User: What chemical problem does this site on a bacterial EfeO-type cupredoxin-like domain-containing protein pose for a nanobody?

Target: MSVKGGYQPAVIEVQAGQPVRLNFTRREASTCGEEVVLPAFGQRAHLPENQTVPLEVTPAQPGEYEFTCGMNMYRGKIIAR

Starting nanobody: QVKLEESGGGLVQAGGSLRLSCAASERTSSIKGMAWFRQAPGAEREFVAVIWWPGDITYYADSVKGRFTISRDNAKVTVYLQMNNLKREDTAVYFCAVSTRYSEARYPGNYDYWGQGTQVTVSS

The two are predicted to dock like this:
């Protein structure tokens, strides 16, 4: 997924109970895009410009799980079924 | 092995406030997050809030957002739950829990250690 003025795609559908590997590639210099946070999982990562950074999470239950930038301005979600 | 001790529960009128504390028996780098769950009679244990180390990343159940605040003490492995604007629906035994891994916060099975619980009763 791409980070440039927001997340693309901003919505990801997955199966609950399965590990999900999210690959973030930042294509901007904006400070907001330099960090991603997944509060429901305690995960966070720094995103160097033009590098792909993987994060792995496992949604245990069906539902929606947000990922945001460090300034809480970009928003995306994982929909687990 | 980590032992957890909750305190601060009690009887309070609706609209009131309480502050719960949970102290871990030892400081360890293996602790990644500490959480509060609650259980009303006849119900399943329900997630309330979590705080993750480092950076104090917090996450709340929708039912308590804006009313409850989870925080921690930097010098000790102790977390607090500040509960404001309490409602009758908040009546439950509140349990403290520790996770040694970064994982889904709402799933009780991801927590390695649990306290014995402290009763919170909200009267009309």
């Amino acid at each position: 997924m791409s980070v440039k003025g927001g997340y693309q795609p901003a919505v990801i559908e997955v199966q609950a109970g399965q590990p999900v590997r999210l690959n973030f590639t930042r294509r901007e210099a904006s400070t907001c895009g330099e960090e991603v946070v997944l509060p429901a999982f305690g995960q966070r990562a720094h995103l160097p410009e033009n590098q792909t950074v993987p994060l792995e999470v496992t949604p245990a239950q069906p539902g929606e799980y947000e990922f945001t930038c460090g300034m809480n301005m970009y928003r995306g979600k994982i929909i687990a079924r | 092995q980590v032992k957890l001790e909750e305190s601060g529960g009690g009887l309070v009128q609706a609209g009131g406030s309480l502050r719960l504390s949970c102290a871990a028996s030892e400081r360890t780098s293996s602790i990644k997050g500490m959480a509060w769950f609650r259980q009303a009679p006849g119900a399943e244990r329900e997630f309330v809030a979590v705080i993750w180390w480092p950076g104090d990343i917090t996450y709340y159940a929708d039912s308590v957002k804006g009313r409850f605040t989870i925080s921690r003490d930097n010098a000790k492995v102790t977390v607090y739950l500040q509960m404001n604007n309490l409602k009758r629906e908040d009546t439950a035994v509140y349990f403290c829990a520790v996770s040694t891994r970064y994982s889904e916060a709402r799933y009780p099975g991801n927590y390695d250690y649990w306290g014995q619980g402290t009763q919170v009763t909200v009267s009309s």

Advisor: It mixes small nonpolar side chains and aromatic rings with exposed backbone, so a binder must cover greasy patches while satisfying polar groups. All structures and binding outcomes here are computed, not measured. Numbering is sequential along each chain, without an antibody scheme.

Initially, the binder's CDR2 residues W52, I57 and Y59 gather around target P39, while CDR3 meets target A40, F41, A60 and Y65. Each variant changes the binder and is compared with the reference, the best design so far.

User: What do T100R and E104A do?

Advisor: The variant ranks far lower, with no reliable pose. Binder T100 has no steady contact, but E104 lies against target F41, A60 and Y65, hydrogen bonding to Y65 and the A60 backbone. Alanine cannot supply those side-chain bonds, a plausible cause.

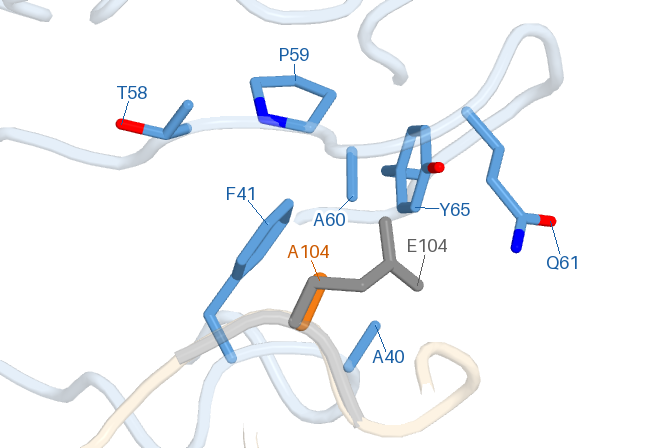
E104A overlaid on the reference pose near target F41, A60 and Y65, with the old side chain gray, the new orange and target residues blue. Throughout, dashed lines are the polar contacts of just the one model drawn; only those that persist from model to model count as bonds in the text.

User: And E104A with R106P?

Advisor: A large predicted loss. Binder R106 also touches and hydrogen bonds to target Y65, so both of that tyrosine's polar partners disappear. No dependable placement emerges.

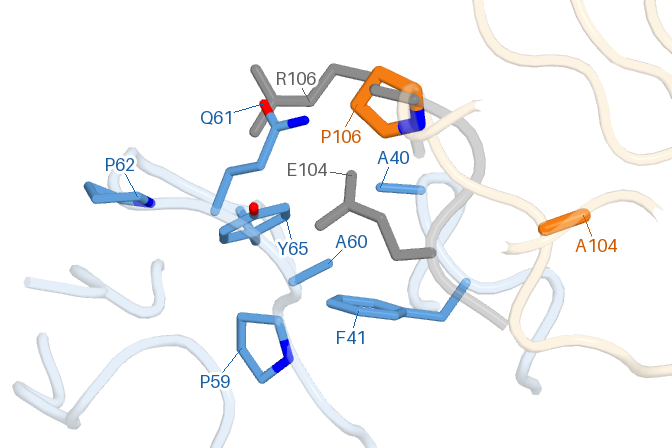
E104A and R106P overlaid on the reference pose near target A60 and Y65.

User: What about E104Y and A105W?

Advisor: They rank far worse, leaving the pose unresolved. Binder A105 pairs its backbone with that of target A40, right beside the bonds made by E104. Two bulky rings may crowd this close approach.

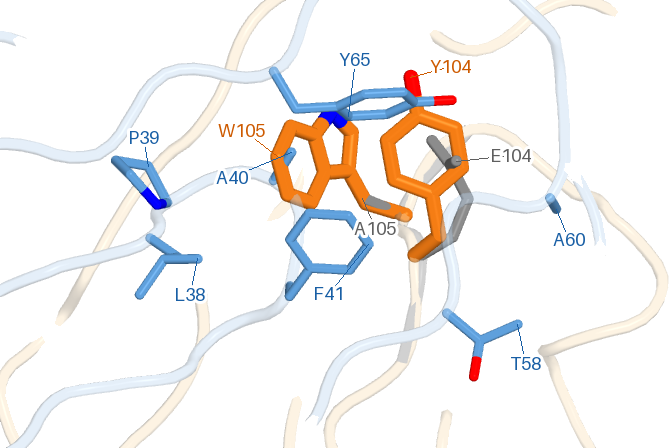
E104Y and A105W overlaid on the reference pose near target A40, F41 and Y65.

User: Suppose E104N accompanies R106P?

Advisor: It ranks lower, though less severely than E104A with R106P. Asparagine remains polar but is shorter than glutamate and may not bridge target A60 and Y65. The pose is too uncertain to tell.

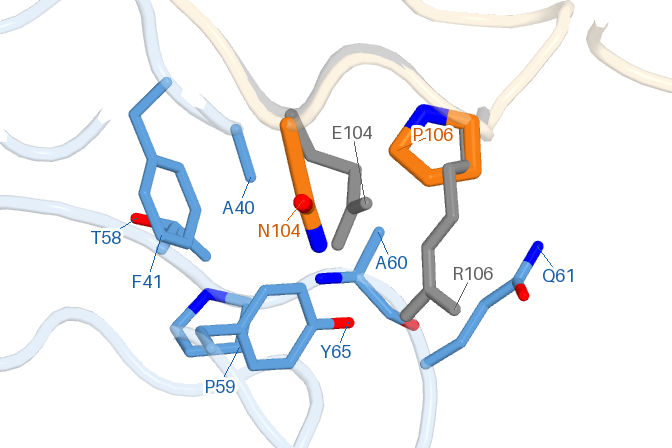
E104N and R106P overlaid on the reference pose near target A60 and Y65.

User: How do I57V and A105V fare?

Advisor: This pair ranks worse and has no trustworthy pose. Valine shortens binder I57, which rests on target V37, P39 and R44, and adds bulk beside the backbone bond to target A40. Either could matter.

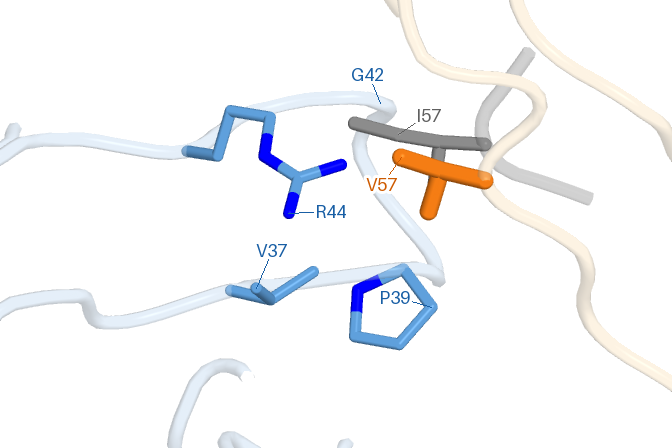
I57V near target V37, P39 and R44.

User: What happens with R101K and E104A?

Advisor: The predicted loss is large, and the binder finds no clear position. Its R101 has no stable contact and lysine keeps the charge, so suspicion falls on losing the E104 bonds to target A60 and Y65.

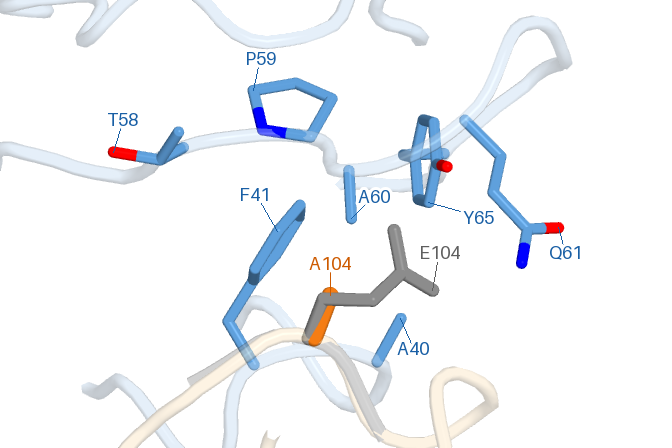
E104A overlaid on the reference pose near target F41, A60 and Y65.

User: And T58P with Y59W?

Advisor: The ranking is about the same. Binder residue 58 only grazes target P39 either way. Tryptophan keeps the tyrosine's contacts with target P39 and A40 and reaches target Y65, without a net benefit for the pair.

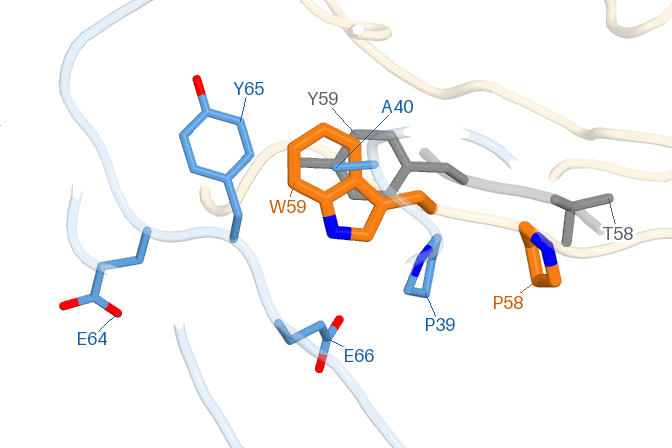
Y59W and T58P near target P39, A40 and Y65.

User: What about I57L and A105S?

Advisor: They rank roughly level with the reference. Leucine stays on target V37 and P39, trading R44 for G42. Serine keeps the backbone pairing with target A40 and adds another hydrogen bond to that backbone, perhaps only replacing a bond to water.

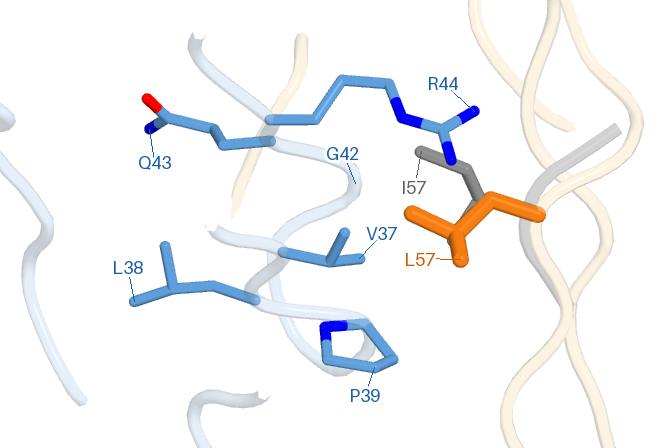
I57L near target V37, P39, G42 and R44.

User: How about S103Y and A105T?

Advisor: The variant ranks far worse, without a credible pose. Binder S103 and A105 pair with the backbone of target F41 and A40, respectively. Larger side chains may disturb that arrangement.

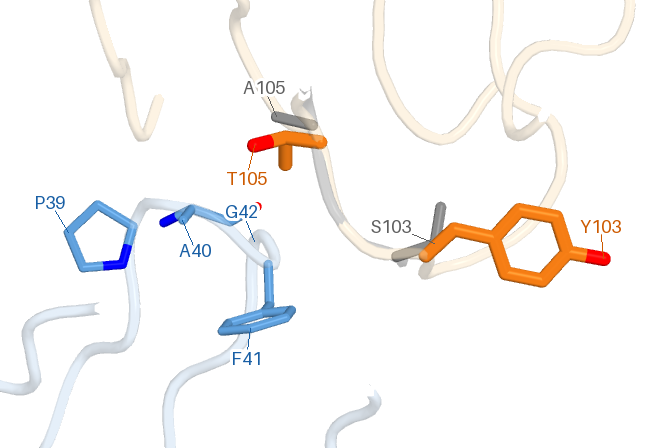
S103Y and A105T overlaid on the reference pose near target A40 and F41.

User: What do P54R and Y59W give?

Advisor: A predicted gain, making this variant the reference. Binder P54 only brushes target R44, whereas the long arginine lies against it and hydrogen bonds to target Q43 and the G42 backbone. W59 again adds target Y65, while binder S103 loses its backbone bond to target F41. Since Y59W with T58P is neutral, arginine seems the likelier contributor, though it is not isolated.

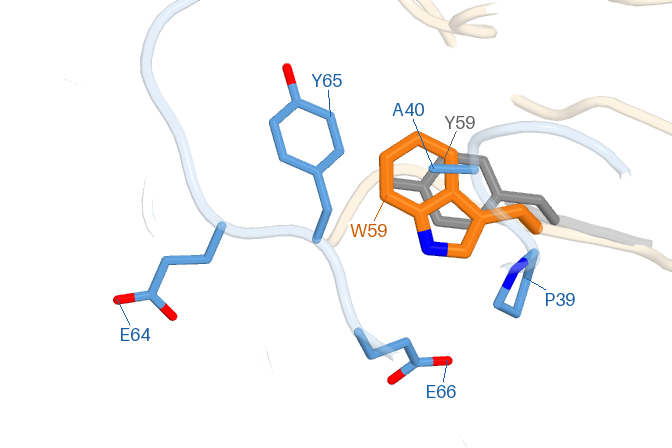
Y59W near target P39, A40 and Y65.

User: And Y102I with A105I?

Advisor: This ranks far higher and becomes the reference, keeping R54 and W59. The pose shifts. Where binder Y102 touches target G42, I102 lies against target Q43 and V57 and pairs with the backbone of target T58. Binder I105 keeps the bond to target A40 and also covers F41 and G42.

Binder W52 gives up its packing there and its bond to target P39, instead hydrogen bonding to the backbone of target F41 and G42. Binder W59 gains target V37. The isoleucines may fit this nonpolar surface jointly; neither can take sole credit.

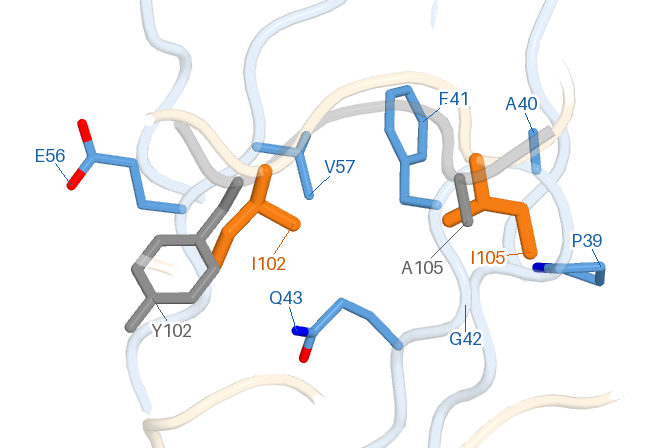
Y102I and A105I near target F41, G42, Q43 and V57, with the earlier binder overlaid on this pose.

User: What follows from T58V and R101S?

Advisor: A large predicted loss, with no settled pose. Binder T58 merely skims target R44, but binder R101 now rests on target T58. Serine is probably too short to preserve that contact.

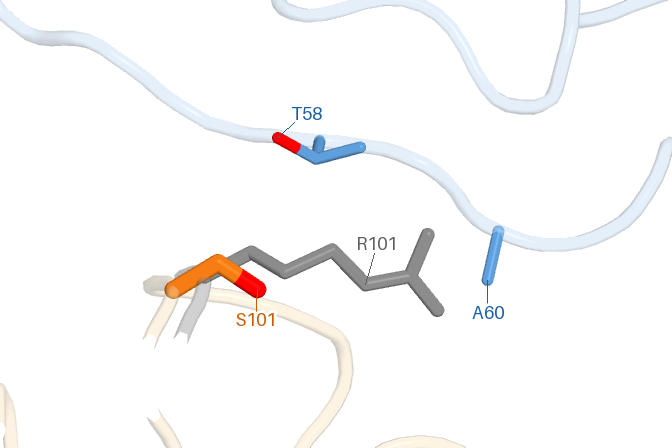
R101S near target T58 and A60.

User: And from W59L and R101Y?

Advisor: They rank far lower, and the placement is uncertain. Binder W59 spans target V37, P39, G42 and R44, an area leucine is unlikely to cover. Tyrosine also replaces the flexible arginine against target T58.

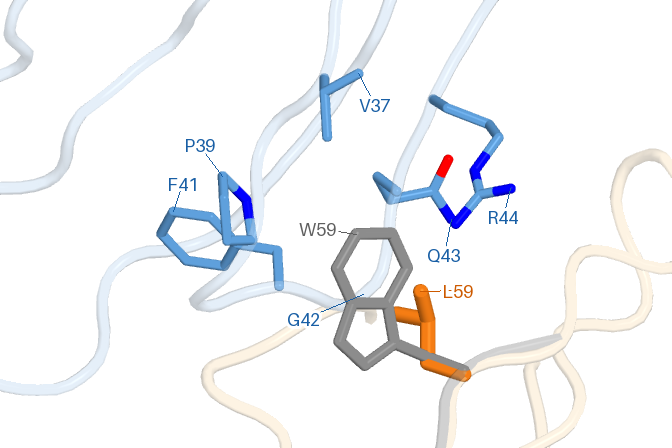
W59L overlaid on the reference pose near target V37, P39, G42 and R44.

User: What about S103A and I105A?

Advisor: The pair ranks far worse. Binder S103 hydrogen bonds to the target T58 backbone; alanine loses this and only grazes target A40 and F41. Binder A105 holds target A40 but uncovers F41 and G42. The pose shifts, W52 resumes its starting contacts and W59 leaves target V37, suggesting that one or both replaced side chains support the reference arrangement.

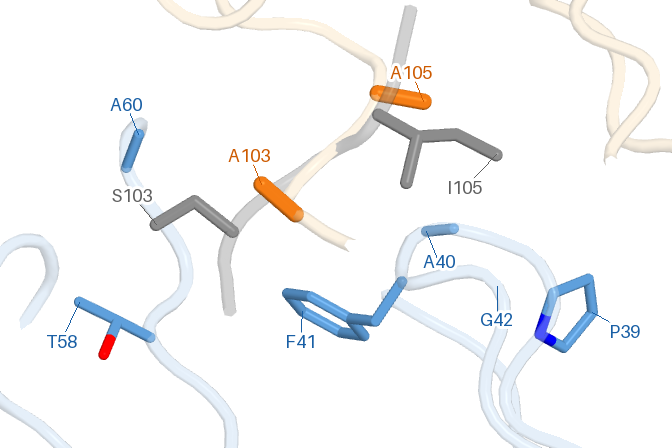
I105A and S103A near target A40, F41, G42 and T58.

User: How do S103G and E104Q compare?

Advisor: They rank far below the reference. Glycine loses the bond to target T58. Glutamine keeps the glutamate's hydrogen bonds to target Y65 and the A60 and Q61 backbone, but no longer packs against A60. Binder Y107 gains target A60 and Q61, while binder I57 leaves target R44. The lost hydroxyl, added flexibility or missing charge could each contribute.

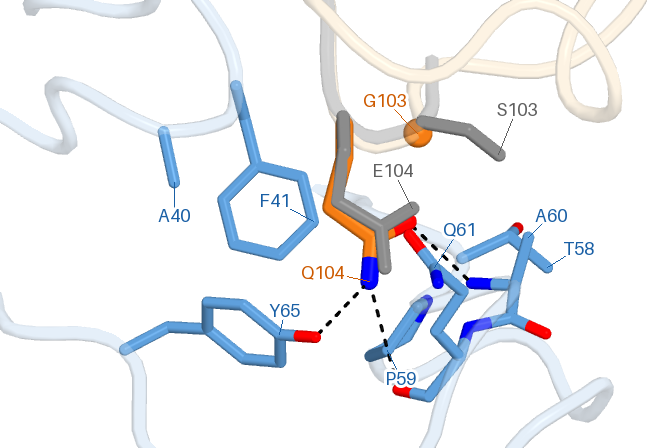
E104Q and S103G near target T58, A60, Q61 and Y65.

User: And I57F with E104Q?

Advisor: The predicted loss is large, with no reliable pose. Phenylalanine may fit poorly where binder I57 meets target R44. Glutamine also lacks the charge that can strengthen the bonds to target A60, Q61 and Y65.

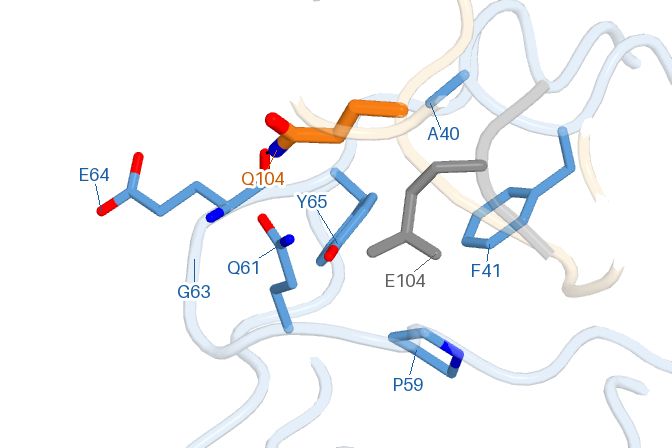
E104Q near target F41, Q61 and Y65.

User: What do I57V and W59D do?

Advisor: The variant ranks far lower and has no well-defined pose. Valine offers less surface to target R44. Aspartate might attract that arginine, but it replaces a broad ring with a small charge beside nonpolar target V37 and P39.

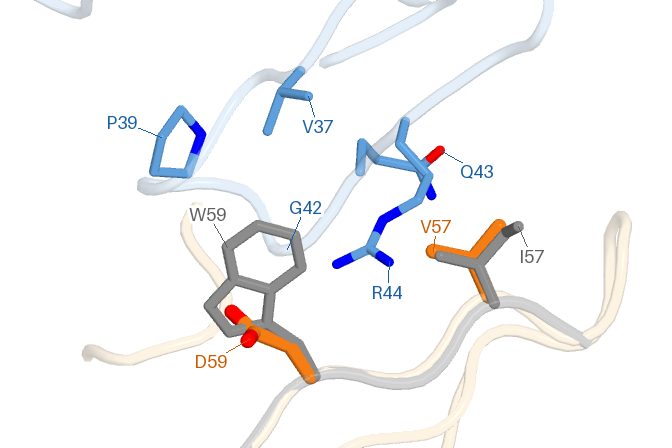
W59D and I57V overlaid on the reference pose near target V37, P39 and R44.

User: What about I102A and I105R?

Advisor: They rank far worse, with the pose unresolved. Alanine removes most of the side chain meeting target Q43 and V57, and arginine brings charge to the nonpolar patch at target F41 and G42. Both plausibly harm the fit.

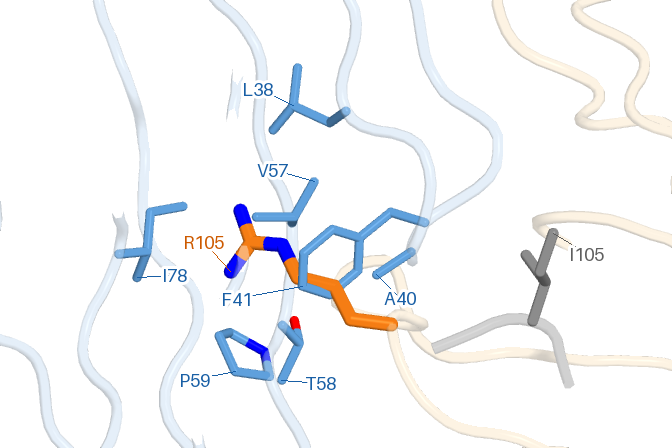
I105R overlaid on the reference pose near target A40, F41 and V57.

User: Which design ranks best overall?

Advisor: The one carrying P54R, Y59W, Y102I and A105I. It ranks far above the start and has a confidently predicted interface.

Final nanobody: QVKLEESGGGLVQAGGSLRLSCAASERTSSIKGMAWFRQAPGAEREFVAVIWWRGDITWYADSVKGRFTISRDNAKVTVYLQMNNLKREDTAVYFCAVSTRISEIRYPGNYDYWGQGTQVTVSS

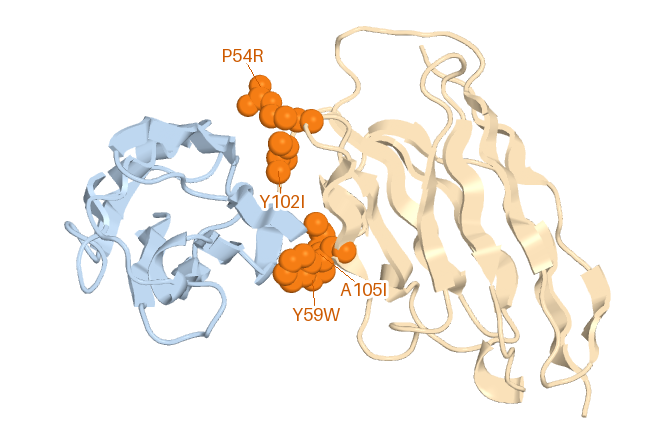
The final complex, with the target pale blue, the binder pale orange and side chains that differ from the start as orange spheres.

User: What does this target want from a binder?

Advisor: The predictions favor nonpolar cover combined with hydrogen bonds to its backbone. In CDR3, that means isoleucine at 102 against target Q43 and V57, and at 105 over target F41 and G42. Between them, S103 bonds to target T58 and E104 to target A60, Q61 and Y65, while binder R101 rests on target T58.

In CDR2, they favor W52 bonding to the backbone of target F41 and G42, broad W59 across target V37 and P39, and I57 against target R44. Binder R54 is retained but has no steady final contact.

They disfavor replacing binder E104 or S103, shrinking W59 or the CDR3 isoleucines, and putting charge at binder 59 or 105. Because the changes come in pairs, these single-position preferences remain inferences.